The target is the ribosomal processing cysteine protease Prp from a Clostridiales bacterium.

Target sequence: MIRVFVQYGQDGLIREFAVKGHAGHGEAGRDIVCAAVSAVAQTAVIGLTDVVGICPKMVQKDGLLHCILPDGMSEREQAMAGTVLRTMFAGLKSIKCGYPNLLSIVEREVD

Starting minibinder sequence: SRFDGFSEKERAVLRAAGAAVARLVLVTVDDPERARERLRELFEKRFGGSLPPELIDAFLDFAIEFLEELSRR

The predicted pose of the binder on its target:
């Protein structure tokens, strides 16, 4: 199973996300669900670093991608990063619709 | 086509992921031709070692197809 975690900040923007685990779909080395999730998440992170120009705290290793937005972003950077991460999350939800038992999505709000 | 080895469910996931990647690129690059070049760069250079090669071409094809559909509007 792939686990997706999303943490919202006080402003309602996604501040942190993590993608963890393996879906186990299909034969070894051809997990199309893992590949789909990985492509979407990596594209979002690359958008944050290459286009928005921010430097998130990152862990990326086999079976884990964890991304935490930096403190002190300008209003422009926050708006751009928010749009990127909302677009990513919509894509992950769309993948879950096809394979609901292989993706678990947990969202956490601030008090 | 490159999709002959995939089930209907698998094609649906490839299409959803391709559309998501294309939308992410368009959020960050507003020129359709630059967006196409960015998609190729991602799938050929940034994802190439982390995704099975068989899946890369299928994802890229769906992403480009989706990008072209948006350009007609």
């Amino acid at each position: 199973m792939i686990r997706v975690f999303v943490q919202y900040g006080q402003d309602g923007l996604i501040r942190e996300f993590a993608v963890k685990g393996h879906a186990g779909h299909g034969e070894a080395g051809r997990d199309i669900v893992c590949a789909a999730v990985s492509a979407v998440a990596q594209t979002a992170v690359i958008g944050l670093t290459d286009v928005v120009g921010i430097c998130p705290k990152m862990v990326q290793k086999d079976g884990l991608l964890h991304c935490i937005l930096p403190d002190g972003m300008s209003e422009r950077e926050q708006a751009m990063a928010g749009t990127v991460l909302r677009t990513m999350f919509a894509g992950l939800k769309s993948i879950k619709c096809g394979y609901p038992n292989l993706l678990s999505i947990v969202e956490r709000e601030v008090d | 086509s490159r999709f002959d080895g995939f089930s209907e469910k698998e094609r649906a996931v490839l299409r959803a992921a391709g559309a998501a990647v294309a939308r992410l690129v368009l959020v960050t690059v507003d020129d359709p031709e630059r967006a196409r070049e960015r998609l190729r760069e991602l799938f050929e250079k940034r994802f190439g070692g982390s995704l099975p090669p068989e899946l890369i071409d299928a994802f890229l094809d769906f992403a480009i197809e989706f990008l072209e559909e948006l350009s007609r509007r």

All structures here are computed, as is every call on whether a mutation helps, harms or preserves binding; nothing is measured.

The first variant is F6E. The binder's Phe6 sits in a loop and rests against target Ile32. Following F6E, the binder is predicted to bind much less tightly than the starting design. Glu6 keeps no steady contact with the target, and a new contact between binder Phe59 and target Ala39 does not compensate. A carboxylate is probably a poor substitute for a ring covering hydrophobic Ile32.

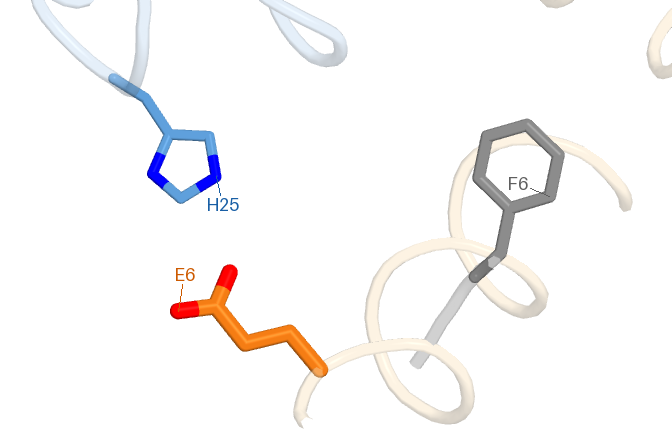
F6E near target His25, with the old binder laid onto the new pose; in close-ups the old side chain is gray, the new one orange and the target's residues blue. The close-ups each come from a single predicted structure, whose polar contacts are dashed; some don't hold up in repeat predictions, and the text doesn't count them.

K9E reverses the charge of Lys9, which lies in the binder's first helix against target Tyr99. This variant performs far worse in the prediction than the starting design. Glu9 still touches Tyr99 and adds a hydrogen bond involving the backbone, so the contacts do not explain the drop.

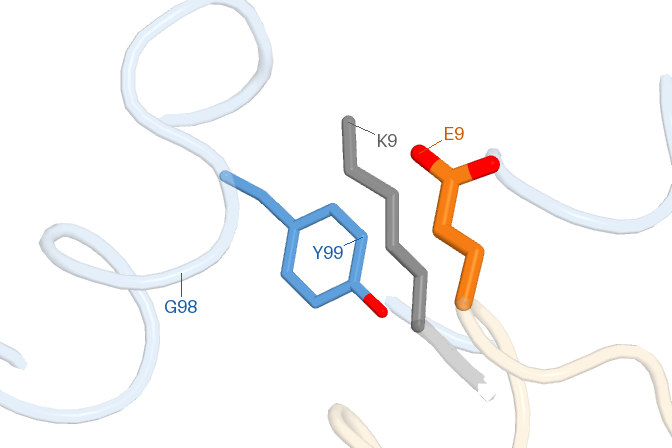
K9E beside target Gly98 and Tyr99.

Next, K9E is combined with F47E and L55K. Besides the contact of Lys9 with target Tyr99, this alters loop residue Phe47, which covers target Ala39, Gln42 and Thr43, and Leu55 in the third helix, which touches target Ile32. Predicted binding strength seems far lower than for the starting design. The model cannot place this binder reliably. Charging two hydrophobic contact residues is plausibly costly, but K9E alone is already damaging.

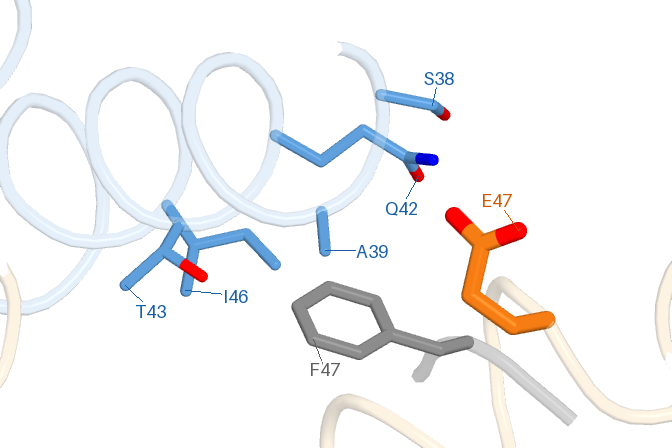
F47E, with the variant laid onto the earlier design's pose, near target Ala39, Gln42 and Thr43.

F6Y and F47Y add hydroxyls to the rings facing target Ile32 and the target's Ala39 to Thr43 stretch, while E54R replaces a third-helix residue with no lasting target contact. The predicted hold on the target is much looser. Tyr6 still meets Ile32, Arg54 finds no partner, and Tyr47 hydrogen-bonds to Thr43 and the Ala39 backbone but leaves Gln42. Those bonds may not repay the cost of burying a hydroxyl, though no mutation is isolated here.

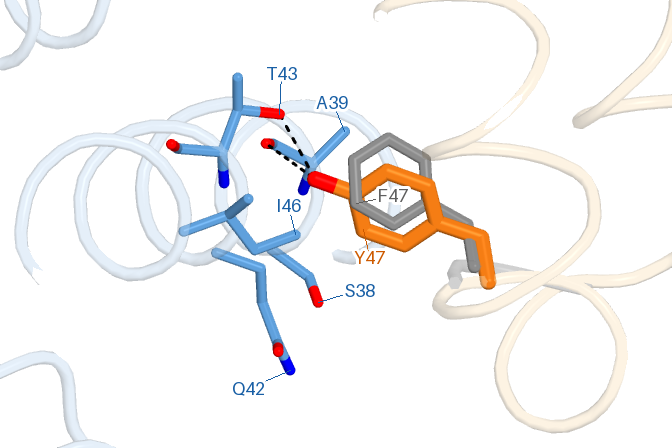
F47Y among target Ser38, Ala39, Gln42, Thr43 and Ile46.

K9E now comes with A16R and L51F. In the starting design, Lys9 touches target Tyr99, Ala16 in the first helix touches target Ser94, and loop residue Leu51 touches target Ala35. The model says this set strengthens the interface. Glu9 and Phe51 keep the same partners, while Arg16 reaches target Ile95 and hydrogen-bonds to both the side chain and backbone of Ser94. Since K9E alone does badly, the gain likely depends on the longer arginine, the broader phenylalanine or the combination. All three mutations are carried forward in the best design so far.

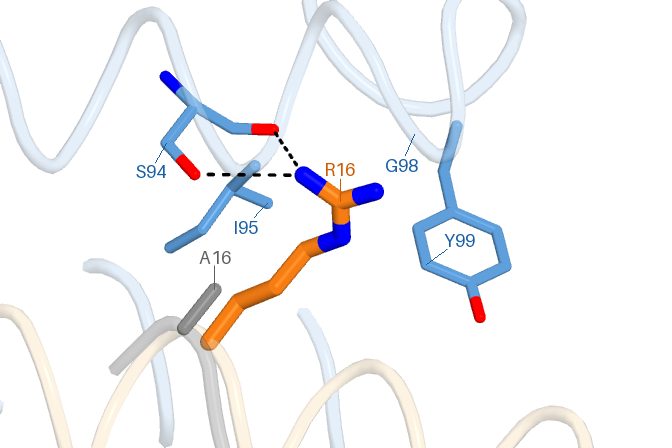
A16R beside target Ser94, Ile95, Gly98 and Tyr99.

F59M replaces a third-helix ring lying against target Ala35 and Ala36. This change increases the binder's predicted affinity over the best design so far. Met59 touches Ala35 and Ala39, and binder Phe51 gains target Ser38, although binder Arg38 loses its packing with target Asp50 and binder Gly48 its backbone hydrogen bond to target Gln42. A flexible hydrophobic chain may fit this alanine-rich helix face better than a rigid ring. F59M is kept.

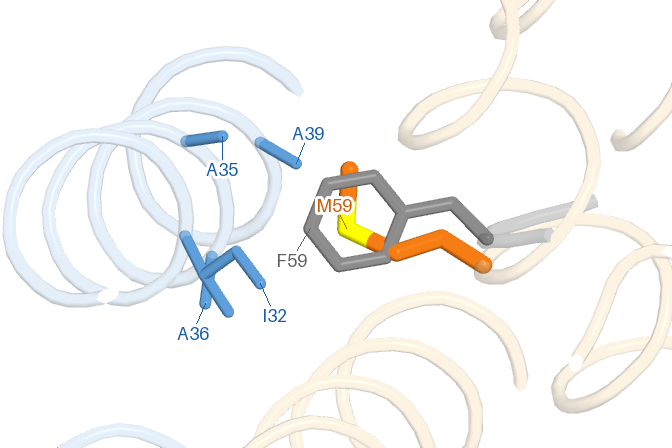
F59M facing target Ile32, Ala35, Ala36 and Ala39.

V27W enlarges Val27, which sits late in the first helix against target Thr83 and Thr87. With it, the binder is expected to bind less tightly than the best design so far. Trp27 touches target Met80, Thr83 and Val84, but binder Leu24 loses target Val40 and Met88, and binder Ala20 loses target Gly91. The indole appears to prop the helix away from its deeper contacts.

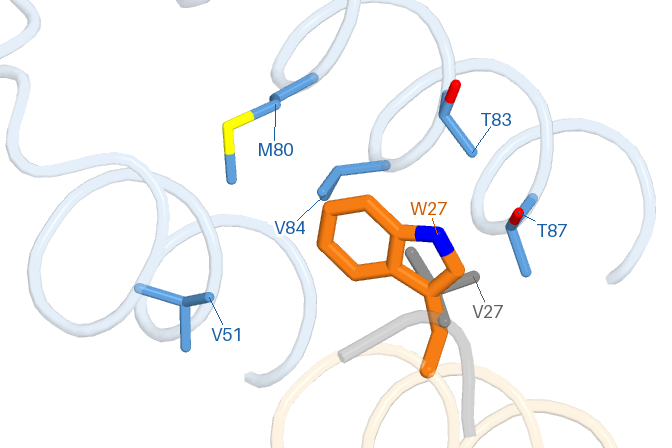
V27W near target Met80, Thr83, Val84 and Thr87.

V27Y changes the same valine, together with R46K and F47L. Arg46, in the second helix, lies against target Ile46 and forms a salt bridge with target Asp50; Phe47 covers target Ala39, Gln42 and Thr43. In the model, this variant performs far worse than the best design so far. Tyr27 retains only Thr83, Lys46 loses steady contact, and Leu47 shifts to target Ser38 and Ala39. Binder Leu42 and Phe43 pick up target Thr43 and Ala39 respectively, apparently too little to offset the combined losses.

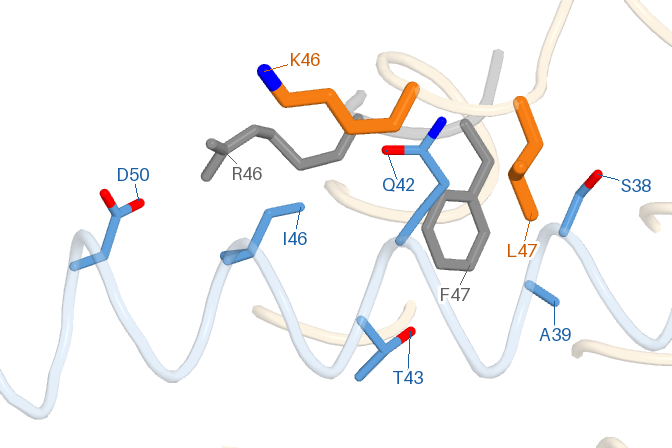
F47L and R46K near target Ala39, Gln42, Thr43, Ile46 and Asp50.

V13M, L14F and L24Y all enlarge first-helix residues. Val13 touches target Ile32, Val33 and Tyr99, Leu14 touches Ile32, and Leu24 fills a pocket of target Val40, Thr43, Ala44, Val84, Thr87 and Met88. Computed binding strength seems far below that of the best design so far. No dependable complex emerges. Crowding is a reasonable guess, particularly around the enclosed Leu24, but the mutations cannot be separated.

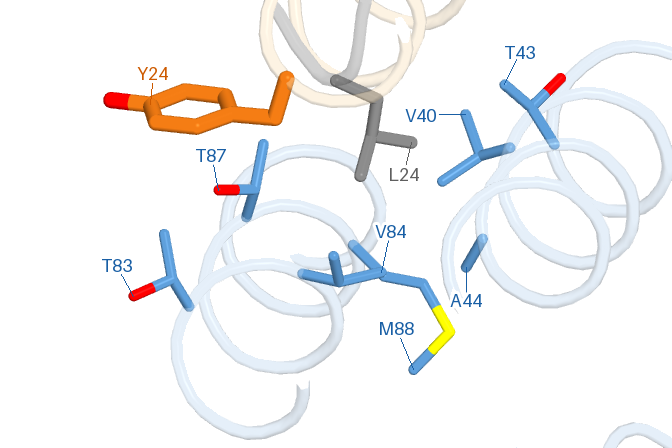
L24Y with target Val40, Thr43, Ala44, Val84, Thr87 and Met88.

V13T makes the valine beside target Ile32, Val33 and Tyr99 more polar, and P52A replaces a loop proline that has no stable target contact. The modelled effect is a tighter hold. Thr13 keeps Ile32 and Tyr99, while Ala52 touches target Arg30 and forms a backbone-to-backbone hydrogen bond with target Gly29. Binder Glu10 gains a hydrogen bond to target His25 and binder Gly48 regains its bond to target Gln42, though some contacts of binder Arg16 and Ala20 go. Alanine has the backbone NH that proline lacks, which could explain the Gly29 bond, but neither mutation is tested alone. Both are carried forward.

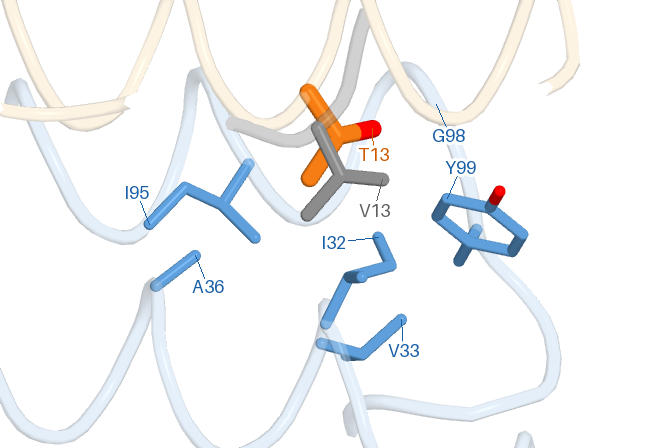
V13T near target Ile32, Val33 and Tyr99.

V27E puts a charge on the valine, which now touches target Thr83 and Val84. The model says this weakens the interface relative to the best design so far. Glu27 stays by Thr83 and hydrogen-bonds to target Thr87 but gives up Val84, and binder Glu10, Gly48 and Leu55 each lose a contact. Taken with the aromatic replacements, this suggests the site prefers a compact, nonpolar side chain.

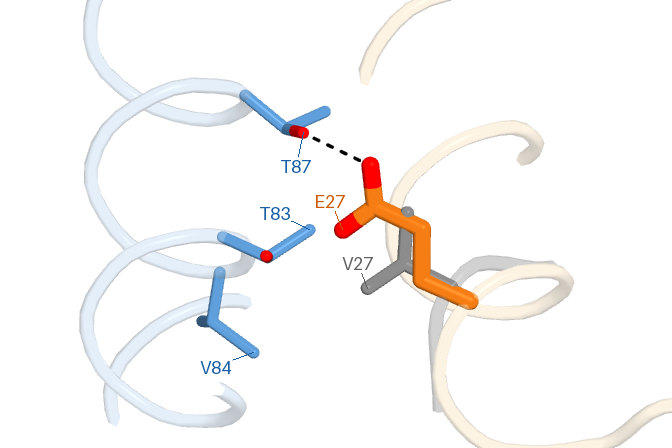
V27E beside target Thr83, Val84 and Thr87.

L24F alters the pocket-filling leucine, and F51M removes a ring that now spans target Gly29, Cys34, Ala35 and Ser38. Together they sharply decrease the binder's predicted affinity. Phe24 no longer reaches target Val40 or Met88, binder Ala20 also loses Val40, and Met51 holds only Ala35. The ring may be too bulky to seat at 24 and the methionine too narrow at 51; either could drive the loss.

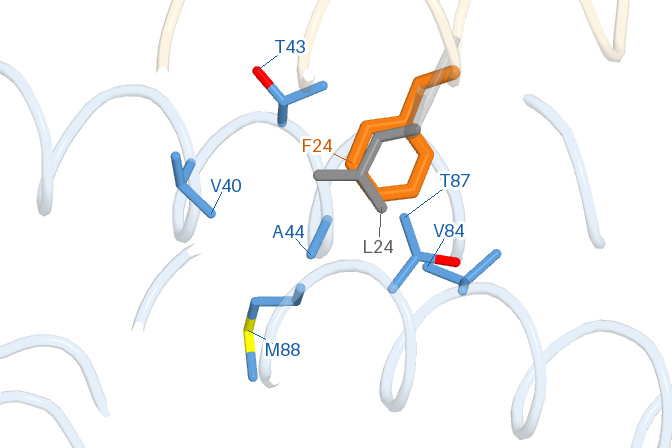
L24F at the pocket of target Val40, Thr43, Ala44, Val84, Thr87 and Met88.

S50Q lengthens a loop serine that only grazes target Gly29. Following S50Q, the binder is predicted to bind about as tightly as the best design so far. Gln50 is just as peripheral, which probably explains the tolerance, and binder Arg38 moves against target Asp50. The mutation is not kept.

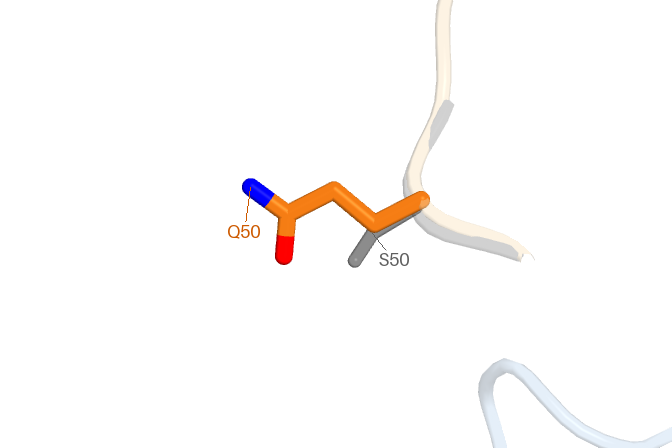
S50Q, with no target residue close enough to be drawn.

V21M changes a valine in the middle of the first helix, nestled against target Ala39, Val40 and Thr43. The variant performs worse computationally than the best design so far. Met21 keeps Ala39 and Val40 but loses Thr43. Where the two helices meet closely, a short branched side chain seems to fit better than a long one.

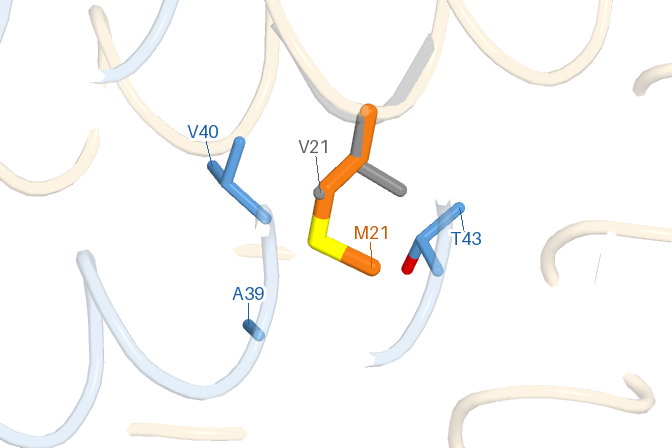
V21M against target Ala39, Val40 and Thr43.

V25F enlarges a first-helix valine that makes only glancing contact with target Thr43. Predicted binding strength seems much lower than for the best design so far. Phe25 and binder Leu42 both now press on Thr43, but binder Phe47 loses that residue and binder Gly48 loses its hydrogen bond to target Gln42. The new ring probably displaces the loop from its place on the target.

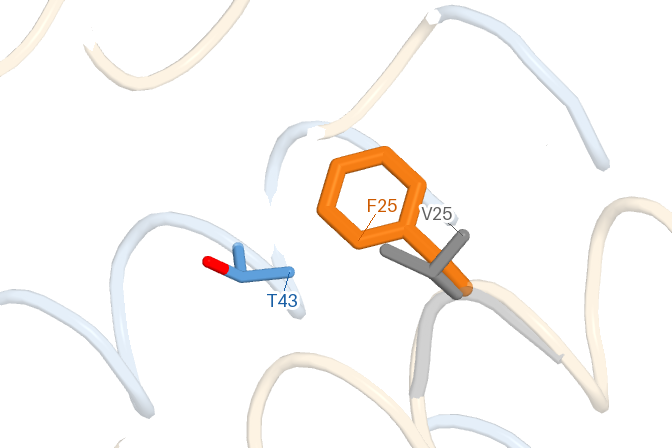
V25F next to target Thr43.

L14F is paired with R46K. Leu14 touches target Ile32, and Arg46 engages target Ile46 and Asp50. The predicted hold is looser than for the best design so far. Phe14 keeps Ile32 and Lys46 keeps Ile46, but the salt bridge disappears, along with contacts made by binder Phe47, Gly48 and Leu55. Lysine misses Asp50 in both variants that carry it, perhaps because it lacks arginine's reach, although L14F may share the blame.

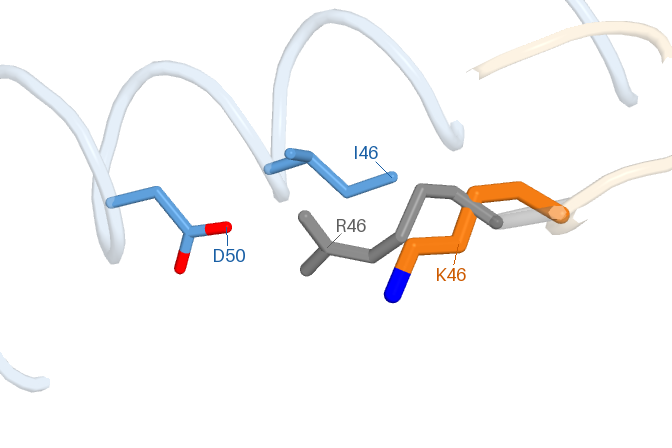
R46K near target Ile46 and Asp50.

V25F returns with T28L and F47L. Val25 skims target Thr43, Thr28 in the same helix touches target Val51, and Phe47 covers target Ala39, Gln42 and Thr43. The model says the combination weakens the interface. Phe25 meets Thr43, Leu28 adds target Gly47 and Val84, and Leu47 retreats to target Ser38 and Ala39. The binder's Arg46 salt bridge and Gly48 hydrogen bond are lost. The drop is milder than with V25F alone, possibly because Leu47 makes room for the ring or Leu28 adds useful contact.

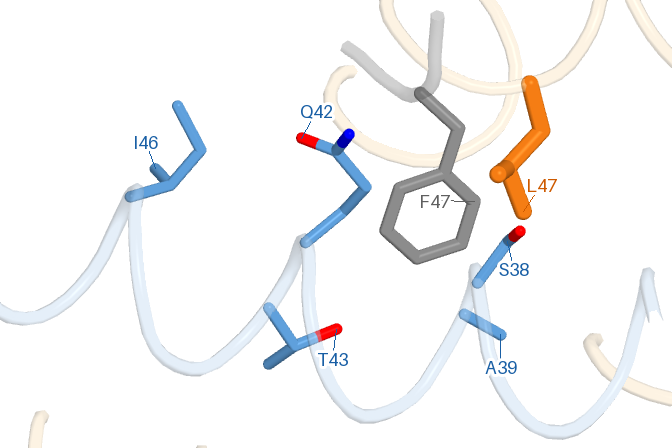
F47L among target Ser38, Ala39, Gln42, Thr43 and Ile46.

E9S, L24F and V25L replace the glutamate against target Gly98 and Tyr99, the pocket-filling leucine, and the valine near target Thr43. These changes greatly decrease the binder's computed affinity. The binder's placement is too uncertain to read contacts from. Overfilling at 24 and 25 would be consistent with earlier variants, but E9S may contribute too.

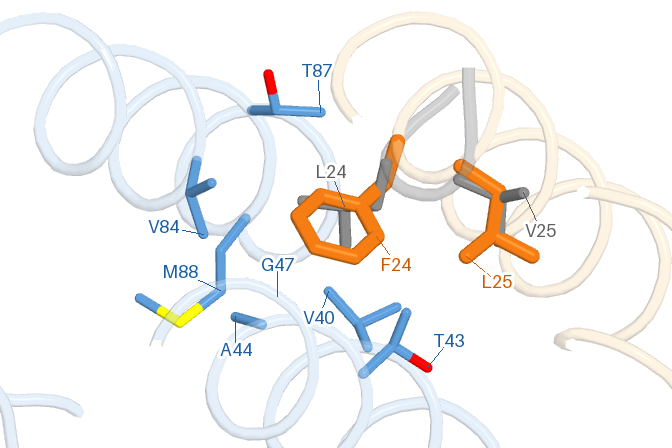
L24F and V25L near target Val40, Thr43, Ala44, Val84, Thr87 and Met88.

The best design overall carries K9E, V13T, A16R, L51F, P52A and F59M. It is predicted to bind far better than the starting design, with a confidently modelled interface.

Final sequence: SRFDGFSEEERATLRRAGAAVARLVLVTVDDPERARERLRELFEKRFGGSFAPELIDAMLDFAIEFLEELSRR

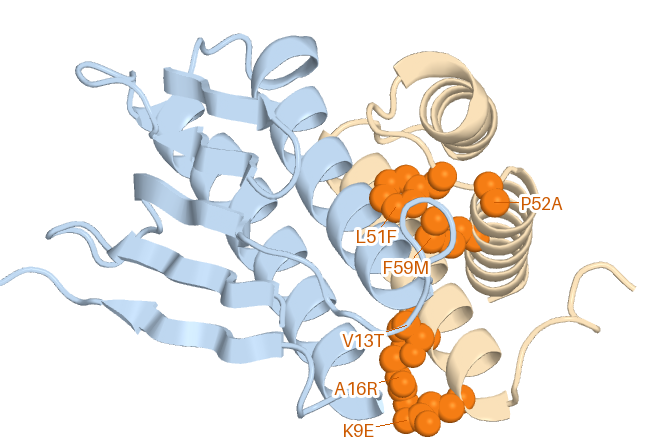
The final complex, with the target pale blue, the binder pale orange and side chains that differ from the start as orange spheres.

Against this target, the predictions favor a first helix with closely fitted aliphatic side chains: Val21 against target Ala39, Val40 and Thr43, Leu24 in the pocket between target Val40 and Met88, and compact valines at 25 and 27. They favor hydrophobic cover for target Ile32 from binder Phe6, Leu14 and Leu55, and flexible Met59 against target Ala35 and Ala39. In the loop after the binder's second helix, the preferred designs use Phe47 and Phe51 to cover the target helix, with backbone hydrogen bonds from Gly48 to target Gln42 and from Ala52 to target Gly29.

Polar contacts complete the modelled interface: binder Arg38 and Arg46 pair with target Asp50, Glu54 with target Arg30, and Glu10 with target His25. Binder Arg16, by target Ser94, and Glu9 and Thr13, by target Tyr99, are supported only in combinations, and Glu9 is unfavorable alone. The predictions argue against extra bulk at binder positions 21, 25 and 27, and against a negative charge at 6 or 27. Less directly, since these come with other mutations, they also disfavor aromatic rings at 24, lysine at 46 and replacing Phe47.